Nanobody design against a polyhydroxyalkanoic acid system family protein

The target is a polyhydroxyalkanoic acid system family protein from Gammaproteobacteria.

Target sequence: MADIQLSKSHQMTQQEARSKVDELTQQLETDLGLSTKWLDDNRLSFERSGAKGLITLQEQQVTVEVKLGFLLKAMKGTIEKELEKSLTQAFS

Starting nanobody, numbered sequentially rather than by an antibody scheme: DVQLQESGGGLVQAGGSLRLSCAASGSLLSMYLVGWWRQAPGKEREFVARISKGGDTALADSVKGRFTISIDSAENTLALQMNRLKPEDTAVYYCFALGRGDYWGQGTQVTVSS

Computed backbone of the complex, before any changes:
Amino acid sequence: MADIQLSKSHQMTQQEARSKVDELTQQLETDLGLSTKWLDDNRLSFERSGAKGLITLQEQQVTVEVKLGFLLKAMKGTIEKELEKSLTQAFS
Amino acid sequence: DVQLQESGGGLVQAGGSLRLSCAASGSLLSMYLVGWWRQAPGKEREFVARISKGGDTALADSVKGRFTISIDSAENTLALQMNRLKPEDTAVYYCFALGRGDYWGQGTQVTVSS
Repeated sequence: MADIQLSKSHQMTQQEARSKVDELTQQLETDLGLSTKWLDDNRLSFERSGAKGLITLQEQQVTVEVKLGFLLKAMKGTIEKELEKSLTQAFS
Repeated sequence: DVQLQESGGGLVQAGGSLRLSCAASGSLLSMYLVGWWRQAPGKEREFVARISKGGDTALADSVKGRFTISIDSAENTLALQMNRLKPEDTAVYYCFALGRGDYWGQGTQVTVSS
């Protein structure tokens, strides 16, 4: 059960969408220390202390799910707003 | 890594005020979130207040109207102004920063006597 679930529409090809996910996650690795791993062509897992999640690519939609540990749950709303901003900036 | 050190705790009578300060070795303004948590004896650590990247603030319901959180960018310190203190505010207060990792201070004791 995810604490945060976000979806955004996109009109990108799979190659473009995957490239955007790589850019987004590289920025997050730099800023937040996430570890990331592509599970297959369309799913990327990420984690850090206190959070783990999954980005799923579909033809016209990207979905992000995050599970938060105890301490970060208290800041869920703030994390969700910032994640939504980042997702919107990466996918129009 | 970012190192955080709290100061300003102590013993105060109910209704009084204290100002906590947290000095940081790295830029607080570059963190995703900075804030304060507290832990009373026998209880879980609980959220008190935070400032997010971009300046948005939030406080726990139990301290709204009494506590104020701020960053002094020139001094690179995080402050918690605590007014109208109650015995229920007695706890160890921890400075917290979220960036590449979770960074915590060692805590400062606040004791509010009735």

Every structure and outcome here reflects a computed view of the interface, not a laboratory measurement.

The first variant carries K53->R in the binder's CDR2 and is predicted to bind about as well as the starting design. Neither sequence can be placed reliably on the target, so there are no contacts to compare. Exchanging one long, positive side chain for another does not settle the complex, and the starting design remains the parent sequence.

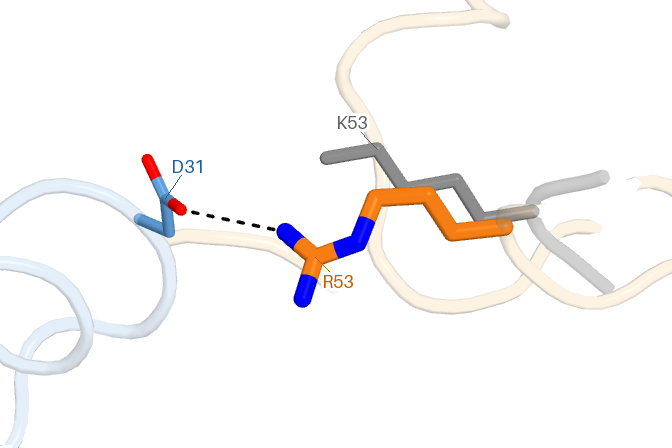
K53->R near target D31, with the old side chain in gray, the new one in orange and the target in blue. Throughout, dashed lines are the polar contacts of just the one model drawn; the text goes by what most predictions agree on, which may be fewer bonds.

For D102->I in CDR3, the calculations indicate that complex formation is strongly favored. The binder now takes up a defined position, with I102 resting against target L71 and L72. A branched hydrocarbon probably fits this pair of loop leucines in a way that a charged, water-seeking aspartate cannot. The change is carried forward into the parent sequence.

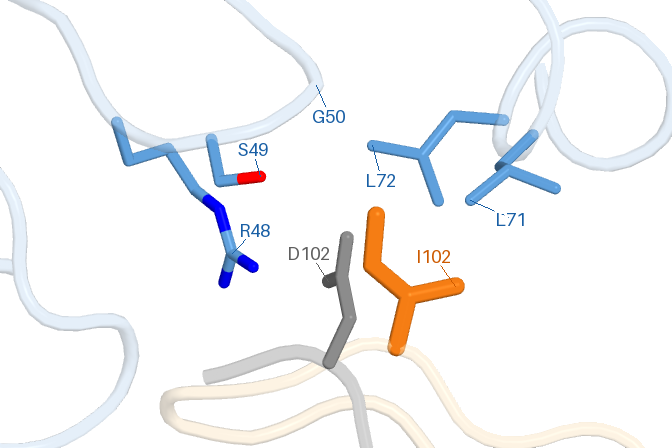
D102->I with target R48, S49, G50, L71 and L72.

With L33->H in CDR1, predicted binding worsens sharply. Binder L33 lies against target M75, whereas the histidine variant has no dependable placement. A flat, polar ring is likely a poor substitute for leucine beside the nonpolar methionine, and L33 stays.

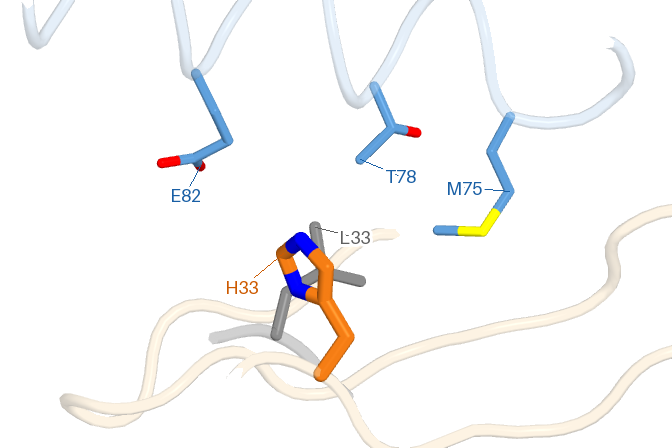
L33->H with target M75, T78 and E82.

Relative to the parent sequence, R100->D in CDR3 makes the nanobody a much poorer predicted binder. R100 hydrogen bonds to the backbone of target E29 and T30, lies against target G33, and uses its own backbone to bond with target R48. Aspartate only grazes target R48 and S49, and the binder shifts. Its Y32 leaves target E82 for D31 and G33, its R45 meets target A74, and its R50 loses a salt bridge to target E82 while moving away from the like-charged K85. Aspartate lacks both the reach and the donor groups to bond with those backbone carbonyls, which plausibly removes an anchor. R100 is kept.

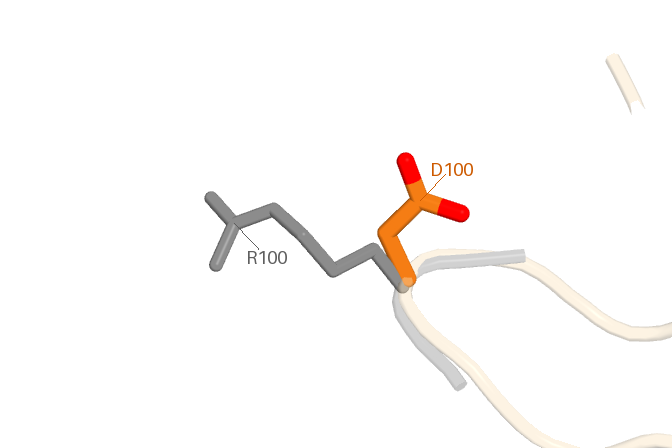
R100->D with the old binder laid onto the new pose, where no target residue is near enough to draw.

The calculations indicate that S52->L in CDR2 favors complex formation. Serine's hydrogen bond to target E82 gives way to leucine packing against the same residue, a reminder that glutamate has a nonpolar stem as well as a charged tip. Binder R45 and W104 both gain contact with target A74. Meanwhile binder Y32 leaves target E82, and binder D56 loses both a salt bridge to target K85 and an unfavorable approach to E82. The benefit may come from the leucine itself or from this wider adjustment. L52 joins I102 in the parent sequence.

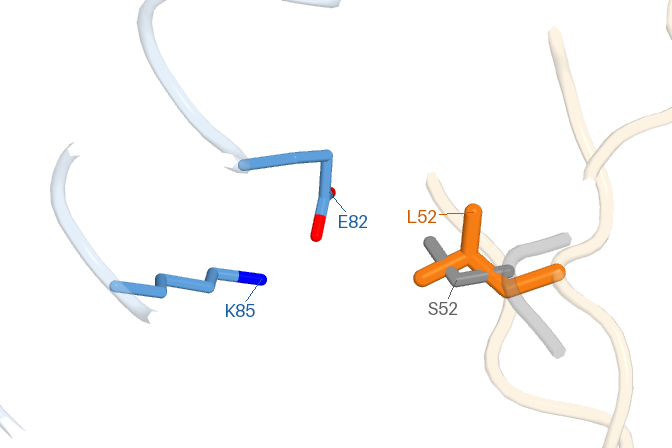
S52->L with target E82 and K85.

Modelled binding with G99->W in CDR3 is far weaker. The backbone of G99 hydrogen bonds to target R48, and with tryptophan the binder no longer settles in a credible position. The loop may need glycine's small size or its freedom of backbone angles to make that bond. The change is dropped.

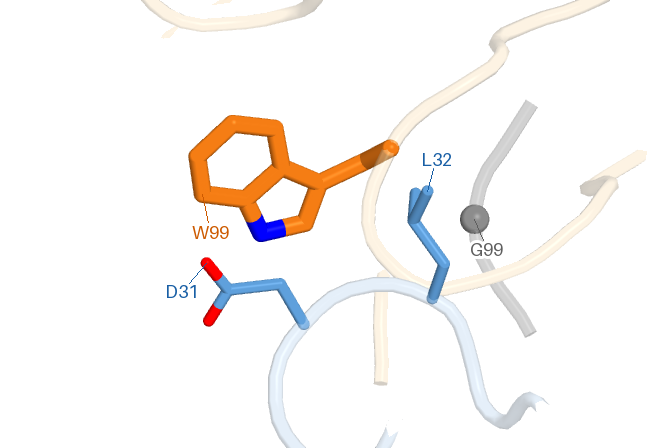
G99->W with target D31 and L32.

Compared with the parent sequence, L33->F is expected to give a much poorer binder. Phenylalanine keeps the contact with target M75 and adds T78, but two framework contacts with target A74 disappear: the hydrogen bond from binder W37 to its backbone and the packing by binder W104. The larger ring seems to hold the framework off the target, so being hydrophobic is not enough here. Leucine is retained.

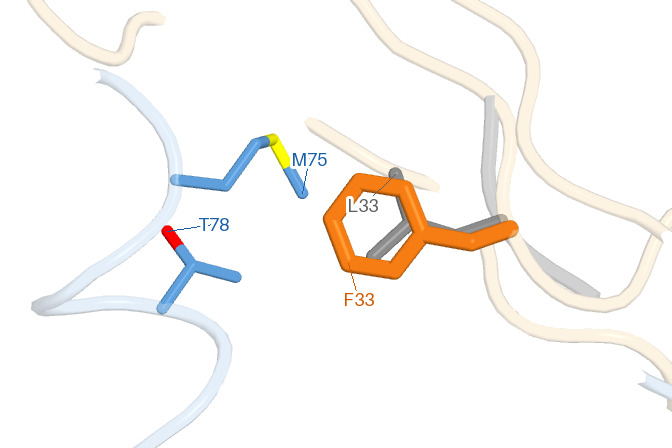
L33->F with target M75 and T78.

In the calculations, L33->S strongly disfavors complex formation. Where leucine sits against target M75, serine leaves the binder without a well-defined placement. A small hydroxyl side chain presumably offers too little nonpolar surface to cover the methionine, and the parent sequence stands.

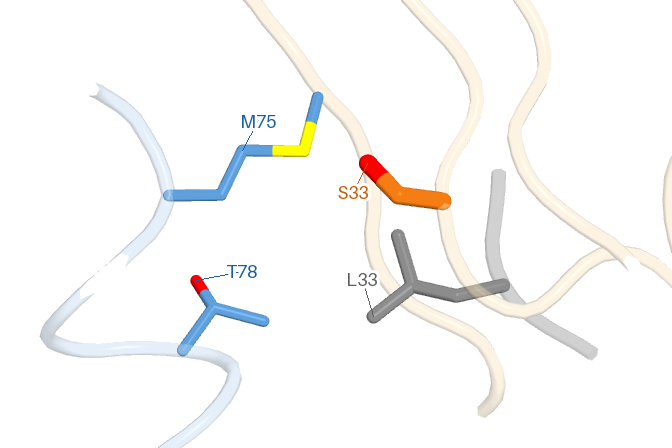
L33->S with target M75 and T78.

With R100->F, predicted binding falls steeply. No trustworthy arrangement replaces the one in which arginine bonds to the backbone of target E29 and T30. Phenylalanine has bulk but, like aspartate, no side-chain hydrogen bond donor. Together the two variants suggest that this end of the target helix calls for arginine's long, donating side chain, which stays.

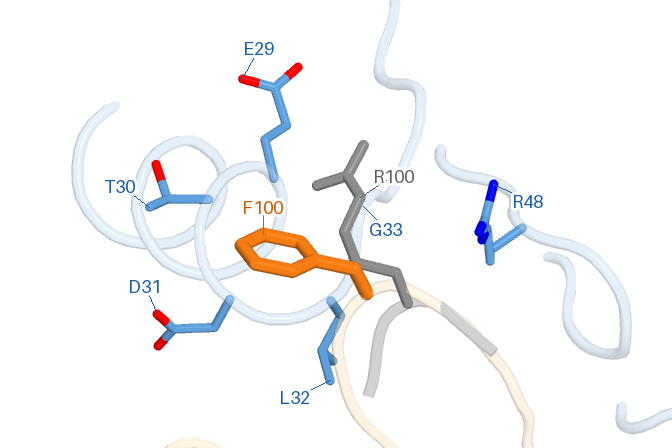
R100->F with target E29 through G33 and R48.

Against the parent sequence, I102->L yields a far poorer predicted binder. Both isomers touch target L71 and L72, so the contacts do not explain the loss. Isoleucine branches nearer the backbone, which could matter for close fit or loop shape, but that is conjecture. I102 remains.

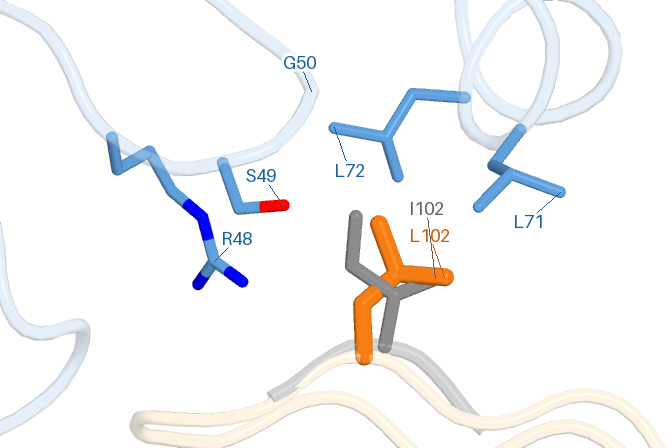
I102->L with target R48, S49, G50, L71 and L72.

For A58->D in CDR2, the calculations point to more favorable complex formation. Alanine has no consistent contact with the target, while aspartate forms a salt bridge with K81 on a target helix. The gain probably comes from adding a complementary charge at an unused position without giving up other contacts. D58 enters the parent sequence alongside L52 and I102.

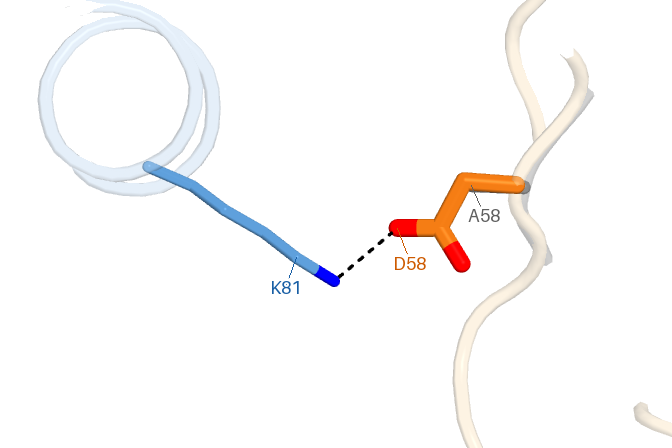
A58->D with target K81.

Computed binding with L33->W worsens greatly. Tryptophan spreads beyond target M75 to T78, I79 and E82, while binder Y32 picks up target L28 and binder W104 moves from target A74 to M75. Binder W37 loses its bond to the target A74 backbone, and binder L52 comes off target E82. As with phenylalanine, the big ring touches more of the target but appears to displace its neighbors. The change is not kept.

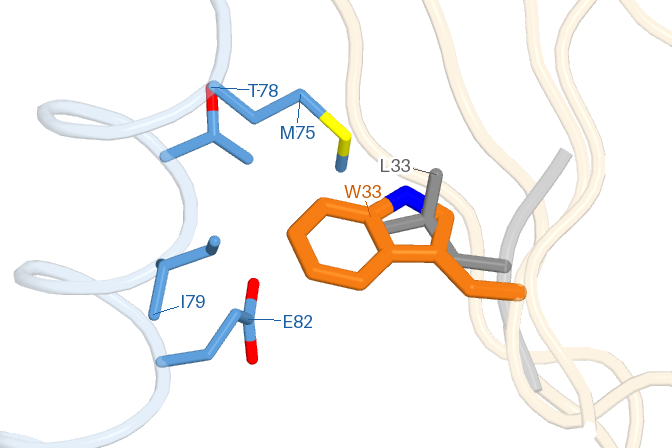
L33->W with target M75, T78, I79 and E82.

Relative to the parent sequence, L98->E in CDR3 is predicted to make a much poorer binder. L98 rests on target L32, and the glutamate variant cannot be positioned with any certainty. The likely cost is replacing a leucine-to-leucine contact with a charge that would have to shed water to fit. L98 is retained.

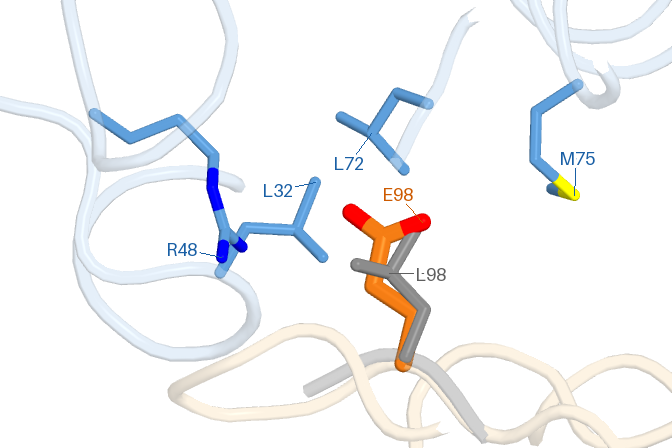
L98->E laid onto the earlier design's pose, with target L32, R48, L72 and M75.

The calculations indicate that the reversion I102->D strongly disfavors complex formation. Aspartate forms a salt bridge with target R48 and still touches L72, but loses L71. Binder R100 gains contact with target L32 and gives up its backbone bond to target R48. The new charge pair apparently cannot repay the lost packing and hydrogen bond, even with L52 and D58 present, so isoleucine stays.

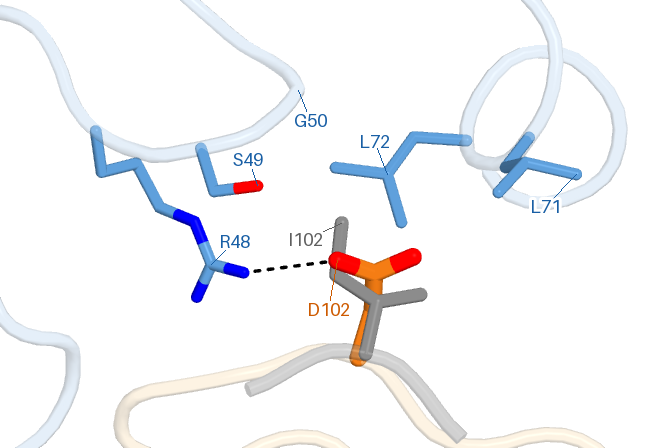
I102->D with target R48, S49, G50, L71 and L72.

With I102->W, modelled binding is much worse. Tryptophan keeps target L71 and L72 and reaches S49. However, binder W37 parts from target T78, and binder W104 loses both its bond to the target L71 backbone and its contact with target A74. The extra bulk probably unseats the framework, and the variant is set aside.

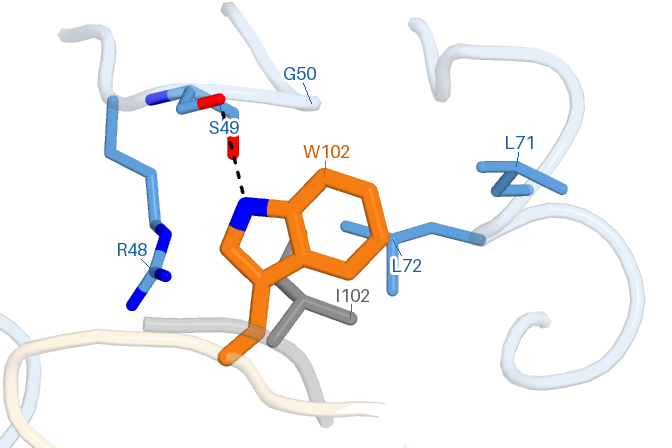
I102->W with target R48, S49, G50, L71 and L72.

Next to the parent sequence, L98->V gives a far poorer predicted binder. The defined complex, with L98 against target L32, gives way to an uncertain one. Valine is nonpolar but shorter and branched closer to the backbone, so this position seems to need leucine's reach and shape as well as its hydrophobicity. The parent sequence is unchanged.

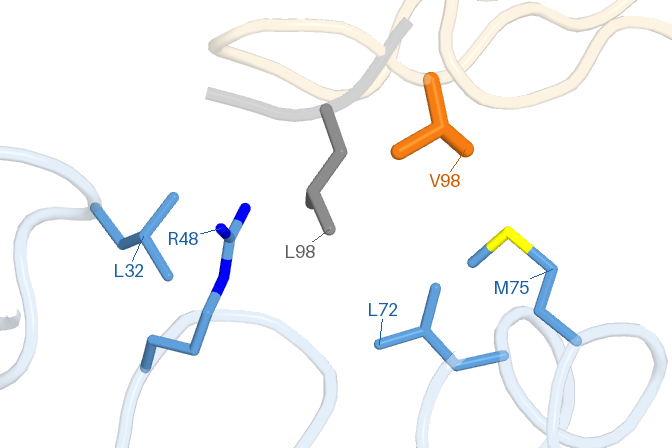
L98->V with target L32, R48, L72 and M75.

According to the calculations, D58->E is roughly neutral toward complex formation. Glutamate keeps the salt bridge to target K81, packs against that lysine and also pairs with target K85, but it comes close to the negative target E82. The added attraction and repulsion may cancel, and D58 stays in place.

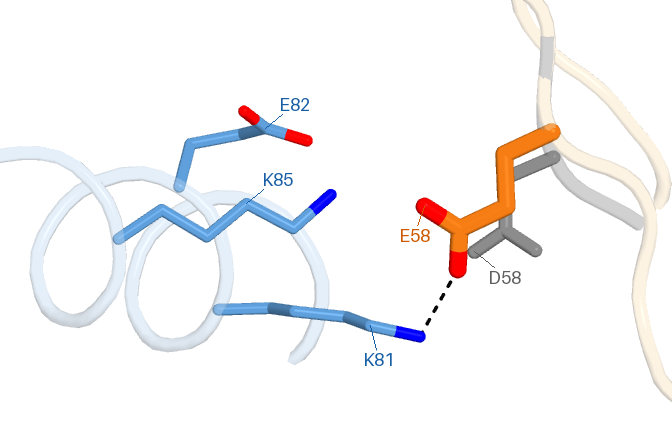
D58->E with target K81, E82 and K85.

Predicted binding with L33->K drops sharply. In place of the complex with leucine against target M75, no reliable arrangement emerges. Lysine has a nonpolar stem, but its length and charged tip are probably ill suited to this snug site. The change is not adopted.

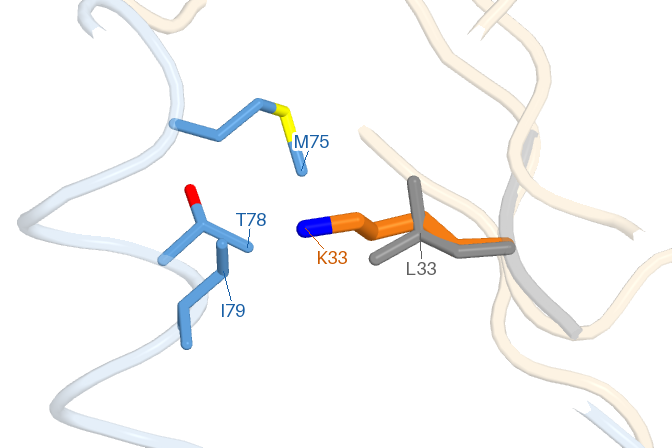
L33->K laid onto the earlier design's pose, with target M75, T78 and I79.

The best design overall is S52->L/A58->D/D102->I. It is predicted to bind far better than the starting nanobody, and its interface is modelled with confidence.

Final sequence: DVQLQESGGGLVQAGGSLRLSCAASGSLLSMYLVGWWRQAPGKEREFVARILKGGDTDLADSVKGRFTISIDSAENTLALQMNRLKPEDTAVYYCFALGRGIYWGQGTQVTVSS

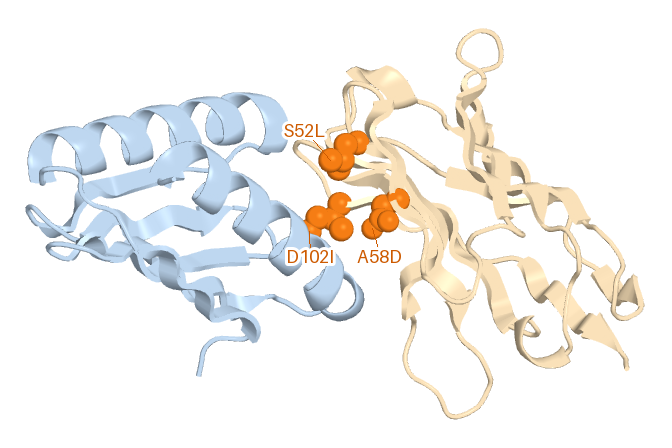
The whole final complex, with the target in pale blue, the binder in pale orange and the side chains of S52->L/A58->D/D102->I as orange spheres.

The predictions favor a binder that covers the target's nonpolar L32, L71, L72 and M75 with closely fitted aliphatic side chains. That means binder I102 against target L71 and L72, binder L33 against target M75, and binder L98 against target L32. Shape appears to matter as much as hydrophobicity, since even I102->L and L98->V carry large predicted losses. Binder F96 also lies on this patch, and framework W37 and W104 hydrogen bond to the backbone of target A74 and L71, respectively, though no variant tests these three directly.

Around that patch, the predictions favor glycine at binder position 99 and arginine at 100. Both bond through their backbones to target R48, and the arginine side chain reaches the backbone of target E29 and T30. Along the target's charged helix, an acidic residue at binder position 58 pairs with K81, with aspartate and glutamate about equal, and leucine is preferred to serine at binder position 52 beside E82. Binder R50 and K53 make modelled salt bridges to target E82 and D31, respectively, although their individual worth is not established.

The changes to avoid, on these predictions, are polar or charged residues at binder positions 33, 98 and 102, bulk at 99, and loss of the arginine at 100. Large aromatic rings at 33 or 102 are also disfavored, apparently because their extra contacts come at the expense of those made by binder W37 and W104.